The target is a phosphoesterase from Desulfonatronum, or possibly one domain of it. The binding site spans several β-strands, a short helical stretch and nearby loops, mixing hydrophobic and acidic side chains.

Target sequence: MNQLVGVISDTHGLLRSSAMNILKTCDLILHAGDICGQEIIDELQALQQTVFVRGNMDRFPSGGAIHSTASLEIAGVHFFMLHDVSQLDLDPKAAGIDVVIYGHSHSPDISYRDDVLFLNPGSIGPKRFSLPISMAVIRVENQVLHPELITLDD

The binder is an 81-residue miniprotein that meets this surface with a loop, its third strand and two helices.

Starting sequence: QEAYVRVDIDPNGNLVRAEFVFTSELLFSPSDPPLLINTQVLREVSEAWHRLNPEGQRELRRAIKEAVREERERLEREARQ

Backbone model:
Amino acid sequence: MNQLVGVISDTHGLLRSSAMNILKTCDLILHAGDICGQEIIDELQALQQTVFVRGNMDRFPSGGAIHSTASLEIAGVHFFMLHDVSQLDLDPKAAGIDVVIYGHSHSPDISYRDDVLFLNPGSIGPKRFSLPISMAVIRVENQVLHPELITLDD
Amino acid sequence: QEAYVRVDIDPNGNLVRAEFVFTSELLFSPSDPPLLINTQVLREVSEAWHRLNPEGQRELRRAIKEAVREERERLEREARQ
């Protein structure tokens, strides 16, 4: 089972064409929050199947489709997504989670804790002075994870 | 329908029984649909983990992974009806 998962975060109302060109090649998109606009949701969902969580800047109606966390199984791999990793309220390894996706800091990162992949794709939104414009992809090949950070040159 | 987890642990920290009731959803995909899983089930598993000895912990992790696989298979069968 092979899947290419596009991972973005912190769009803050901007959806860059360079990111869209990569995302259209993915099988699924994960958005780790601070979406900041229904038009962003609509464009991403028209492009590919997308799963969102809300960030601290999002004002979507309560009881809608966008929750504070999302838990997924993709090709035998267990993903957990939330916007601010400091609010993680479970032990991912204990819960059978293989990957934690988060955002908030706009700082791209790949790290491991207890064999759990922790991934922040960074932000594809407006440029912040010292931070790159970035996203990630995760290739899932026979339940083996191949994460990659991608810096965008917009 | 509410999701829940039941984990029975003996006084030595061994896993005696694990039962899972999910609320879950298959997303559309042409090849390998992702499965959305209720987060509350995962929180309950995480809390039970800390009461288990190392062998019980390995058994619980295997059990949750198997339960998710079985839930996917159940939903896939229903979708073919």

All structures and binding outcomes here are computed predictions; none has been measured.

## Design 1

What does L42P+W49Y, in the binder's first helix, do to the starting design?

Prediction: The effect is strongly negative. Binder Leu42 lay against target Ala95 and Ile97, and binder Trp49 against target Ala94; now no reliable complex emerges. Proline probably disrupts the helix, though the mutations are not tested separately.

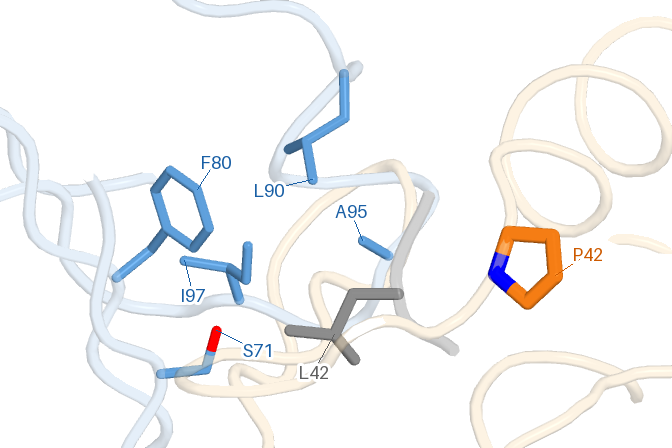
L42P overlaid on the earlier pose near target Phe80, Ala95 and Ile97, with the old side chain gray, the new orange and target residues blue. Only one of the repeated predictions is pictured each time, with dashes for its possible hydrogen bonds; some don't hold up in repeat predictions, and the text doesn't count them.

## Design 2

How does the starting design respond to P33N+V45I+W49Y+K65R, spread over the loop and both helices?

Prediction: It comes out ahead, and all four mutations are kept. Like the lysine before it, binder Arg65 forms a salt bridge with target Asp98 and a hydrogen bond to the Gly96 backbone. Binder Tyr49 preserves the packing on target Ala94, while Asn33 and Ile45 only graze the target. No single mutation can be credited.

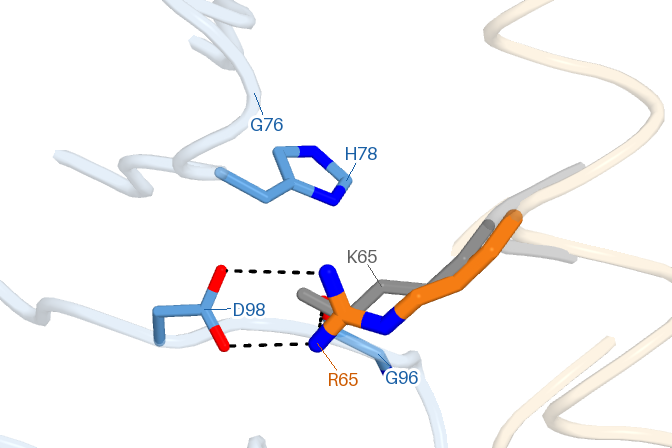
K65R beside target His78, Gly96 and Asp98.

## Design 3

What follows from adding D32T+I64V, in the loop and second helix?

Prediction: A stronger binder is expected, making this the best design so far. Binder Asp32 reached target Gln3 through a backbone hydrogen bond and lay against Met1; threonine bonds to and packs against Gln3 alone. Binder position 64 remains marginal. Removing a negative charge near target Asp27 may help, but the mutations are not isolated.

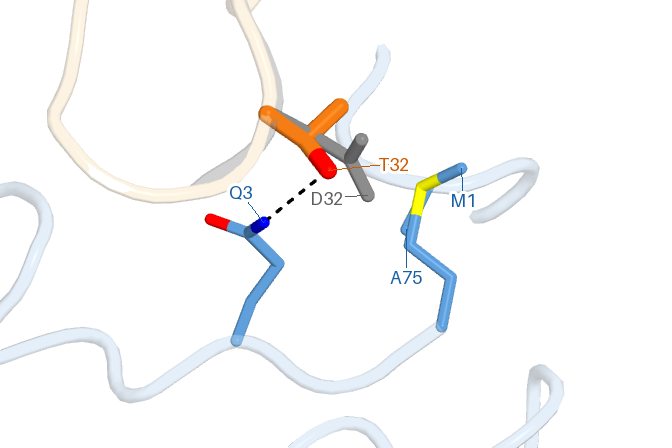
D32T with target Met1, Gln3 and Ala75.

## Design 4

How does P34Y+Y49F+R61D+R65N, in the loop and both helices, compare with design 3?

Prediction: It falls far behind, with no dependable pose. Previously, binder Pro34, Tyr49, Arg61 and Arg65 engaged target Leu28, Ala94, Lys93 and Asp98, respectively. Trading positive charges for a negative one near that aspartate is one plausible cause.

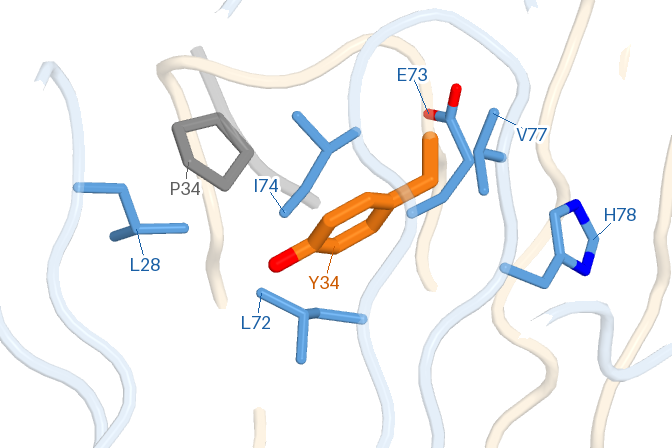
P34Y overlaid on the earlier pose, near target Leu28, Leu72 and Ile74.

## Design 5

What about L36V+I37Q+V64E+V68L, in the third strand and second helix?

Prediction: The combination is damaging. The pose shifts: the backbone bond to target Ser71 passes from binder residue 37 to 36, and that to target Glu73 from binder residue 35 to 34. Binder Glu64 and Leu68 make only faint contact. The strand pairing appears to have slipped, though which mutation causes this is unclear.

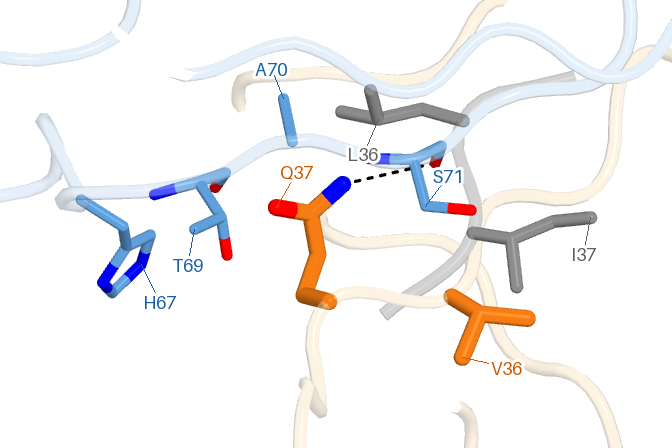
I37Q+L36V near target Thr69, Ala70 and Ser71, with the old binder overlaid on the new pose.

## Design 6

Does L36I, alone in the third strand, make a difference?

Prediction: It is tolerated, and design 3 stays in place. Either isomer brushes target Val51, Ser71 and Leu72, suggesting a fit too loose to distinguish their shapes.

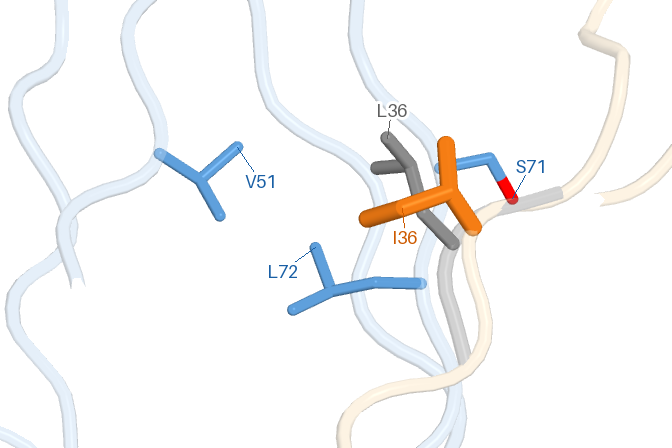
L36I beside target Val51, Ser71 and Leu72.

## Design 7

What is the effect of R65M in the second helix?

Prediction: A weaker binder is expected. Arginine paired with target Asp98, whereas methionine finds no lasting partner. Methionine is long but neutral, so the missing charge is the likely reason.

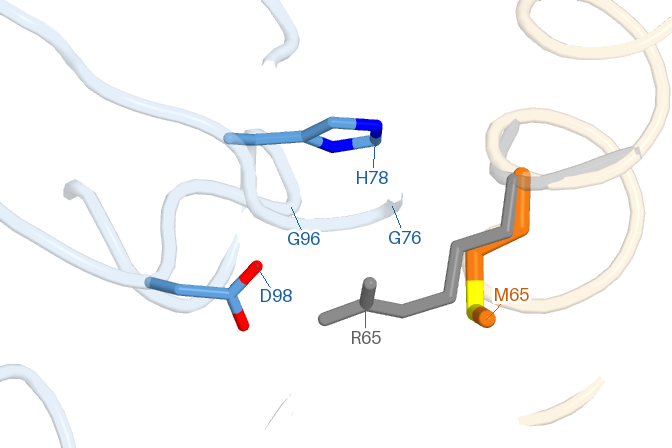
R65M near target His78, Gly96 and Asp98.

## Design 8

How does V64F, one position earlier, fare?

Prediction: It finishes about level with design 3 and is not kept. Valine scarcely reached target Ala95, while the larger ring rests on target His78. Contacts elsewhere are both gained and lost, so the changes may cancel.

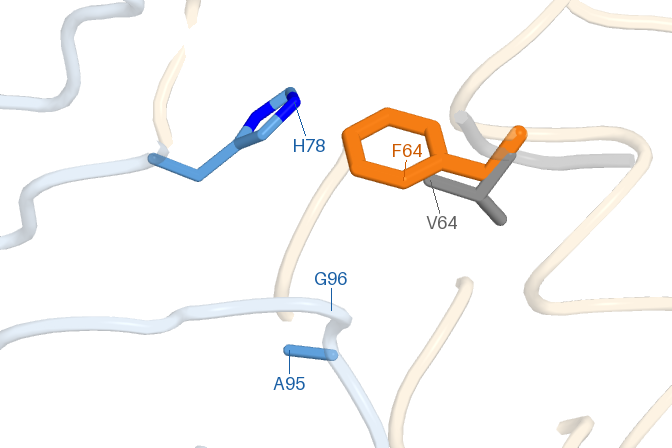
V64F with target His78, Ala95 and Gly96.

## Design 9

What happens with L35K+H50I, in the third strand and first helix?

Prediction: The pair is severely damaging. Binder Leu35 was backbone-paired with target Glu73, and binder His50 hydrogen-bonded to target Asp91, which an isoleucine side chain cannot do. Neither replacement holds a steady contact, and either loss could be responsible.

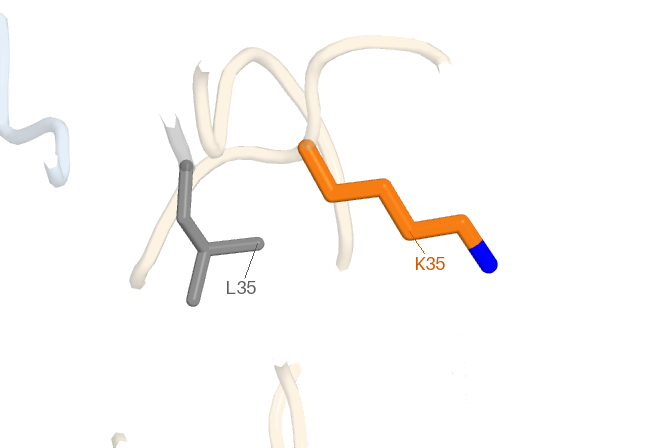
L35K, with the old binder overlaid on the new pose and no target residue close enough to draw.

## Design 10

Where does the loop mutation T32A leave design 3?

Prediction: The effect is positive, and this becomes the best design so far. Alanine gives up threonine's hydrogen bond to target Gln3 and settles against Asp27. Neighbouring binder Ser31 exchanges its earlier bond to target Asp27 for bonds to that residue's backbone and to target Gln48. A smaller side chain probably lets the loop seat differently.

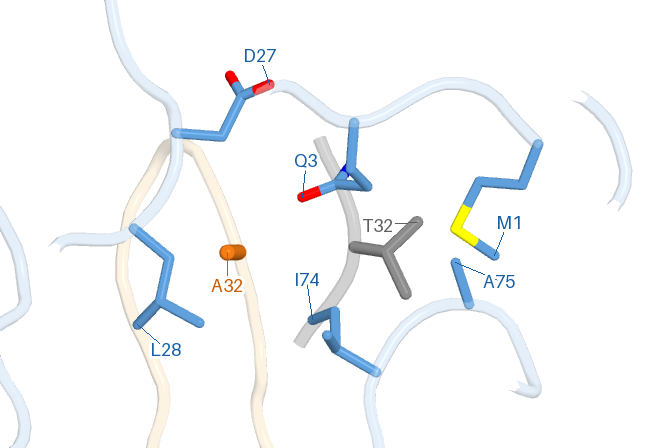
T32A among target Gln3, Asp27 and Leu28.

## Design 11

What does N33K, next along the loop, do?

Prediction: It comes out far behind design 10. Asparagine skimmed target Glu73 and Ile74, and lysine skims only Glu73, so direct contacts explain little. Binder Ser31 reverts to its earlier bonding, hinting at a change in loop shape.

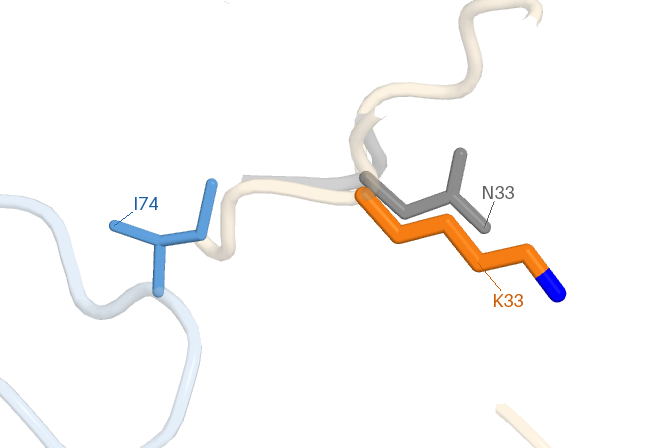
N33K beside target Ile74.

## Design 12

How is I37T received in the third strand?

Prediction: A much weaker binder is expected. The backbone bond to target Ser71 survives, but binder Ser31 loses its hold on target Asp27 and Gln48. Both side chains are β-branched, so isoleucine's hydrophobic bulk may be what matters, consistent with the setback involving glutamine in design 5.

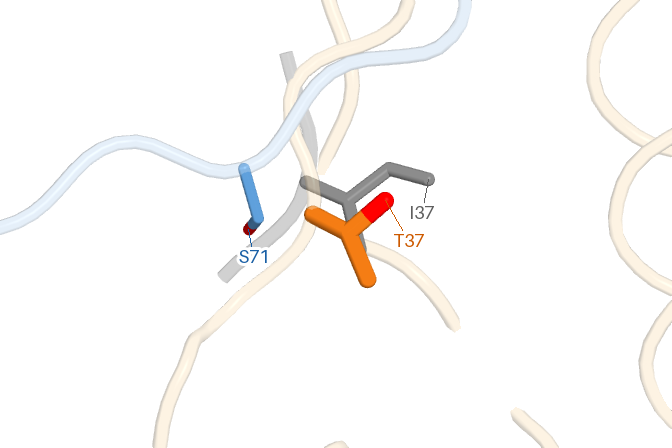
I37T beside target Ser71.

## Design 13

What comes of L27P in the binder's loop?

Prediction: The effect is negative. Leucine rested on target Gln49, which proline hardly reaches, and binder Leu36 loses its packing on target Val51. Proline's constrained backbone may reshape the loop.

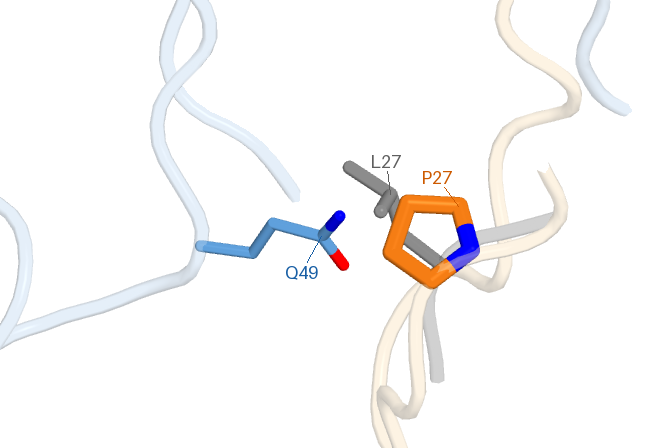
L27P with target Gln49.

## Design 14

How does V68H in the second helix compare with the best design so far?

Prediction: It is highly damaging. Valine sat against target Glu73 and His78; histidine retains only His78, and binder Ser31 loses its hydrogen bonds to the target. Since leucine also fitted loosely in design 5, this spot may prefer a compact side chain.

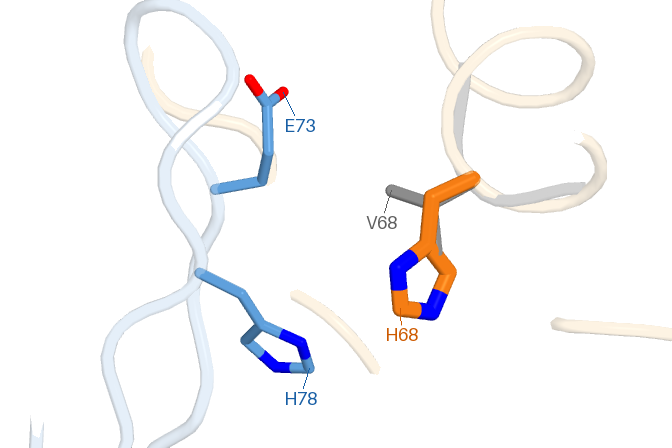
V68H near target Glu73 and His78.

## Design 15

What does R65Q, in the same helix, bring?

Prediction: It comes out behind. The salt bridge to target Asp98 disappears, and glutamine makes no stable contact. Together with methionine's result, this suggests that neither polarity nor length replaces positive charge.

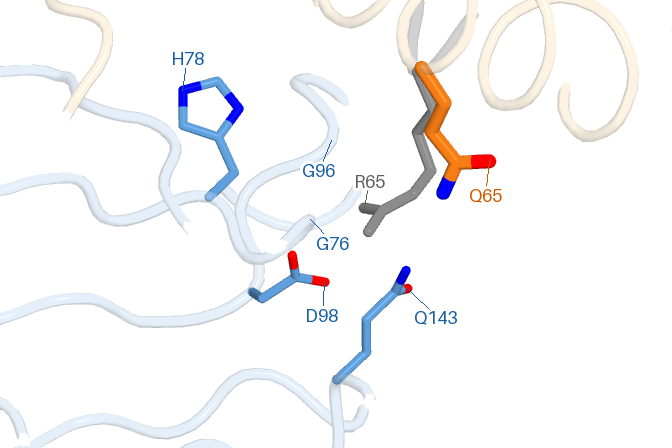
R65Q near target Gly96, Asp98 and Gln143.

## Design 16

How does the loop take L27I?

Prediction: The effect is about neutral, and leucine stays. Isoleucine touches target Gln49 more lightly, with nothing else changing. Proline loosened the same contact, so its penalty more likely arose from backbone geometry.

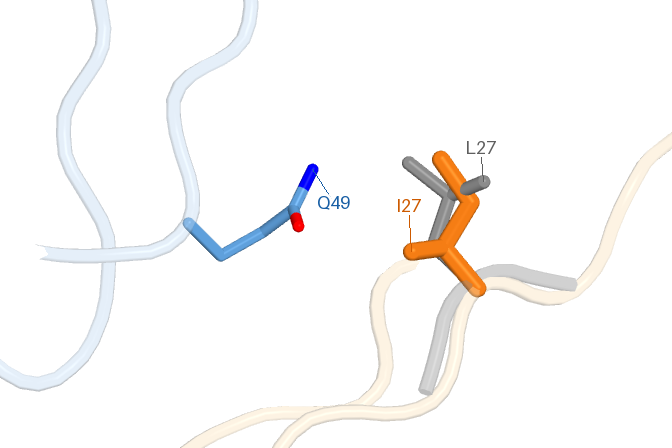
L27I with target Gln49.

## Design 17

What results from L35Y in the third strand?

Prediction: The effect is strongly negative. Tyrosine keeps the backbone bond to target Glu73 and adds packing there, but binder Ser31 loses its hydrogen bonds and binder Ala32 leaves target Asp27. The bulky ring may gain its contact at the loop's expense.

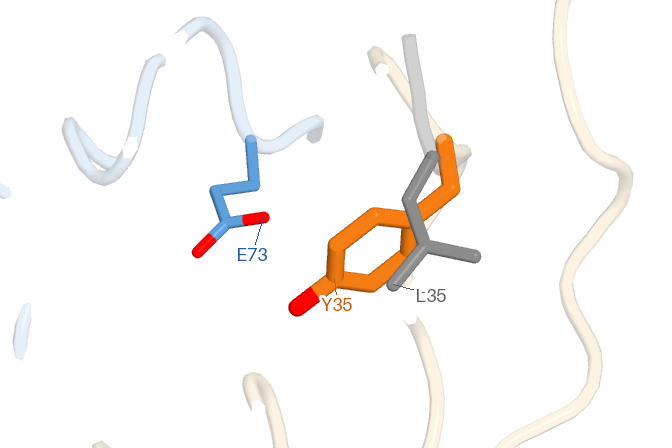
L35Y beside target Glu73.

## What the predictions favor

Design 10 is the best overall, carrying D32A+P33N+V45I+W49Y+I64V+K65R. It comes out far ahead of the start in the prediction, with a confidently modelled interface.

Final sequence: QEAYVRVDIDPNGNLVRAEFVFTSELLFSPSANPLLINTQVLREISEAYHRLNPEGQRELRRAVREAVREERERLEREARQ

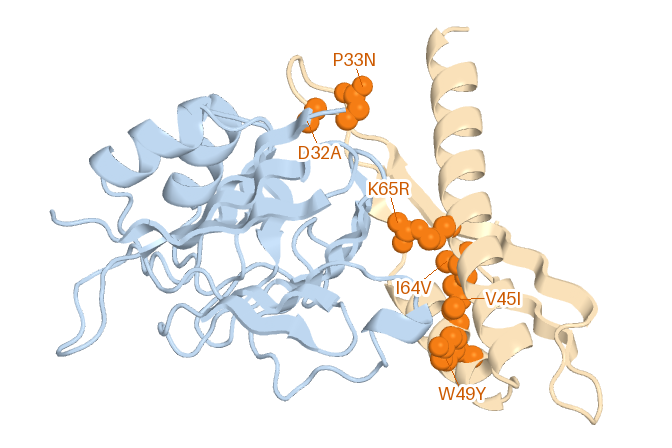
The final complex, with the target pale blue, the binder pale orange and side chains that differ from the start as orange spheres.

At the centre, the predictions favor a strand that pairs binder Leu35 and Ile37 with the backbone of target Glu73 and Ser71. Aliphatic side chains suit it: designs with lysine or tyrosine at 35, or glutamine or threonine at 37, all fall behind.

In the binder's loop, they favor a small Ala32, with Ser31 hydrogen-bonded to target Asp27 and Gln48. Losing those bonds accompanies several large setbacks, although it is not shown to cause them. Binder position 27 accepts leucine or isoleucine; proline there and lysine at 33 are disfavored.

In the first helix, binder Thr39 and Leu42 cover target Phe80, binder Ser46 and His50 hydrogen-bond to target Asp91, and the binder's aromatic Tyr49 rests on target Ala94. Proline at 42 is probably best avoided. In the second helix, the predictions favor positive charge at binder position 65, facing target Asp98, and a compact, nonpolar Val68 against target Glu73 and His78. Binder Arg72, never varied, adds a salt bridge to target Glu73.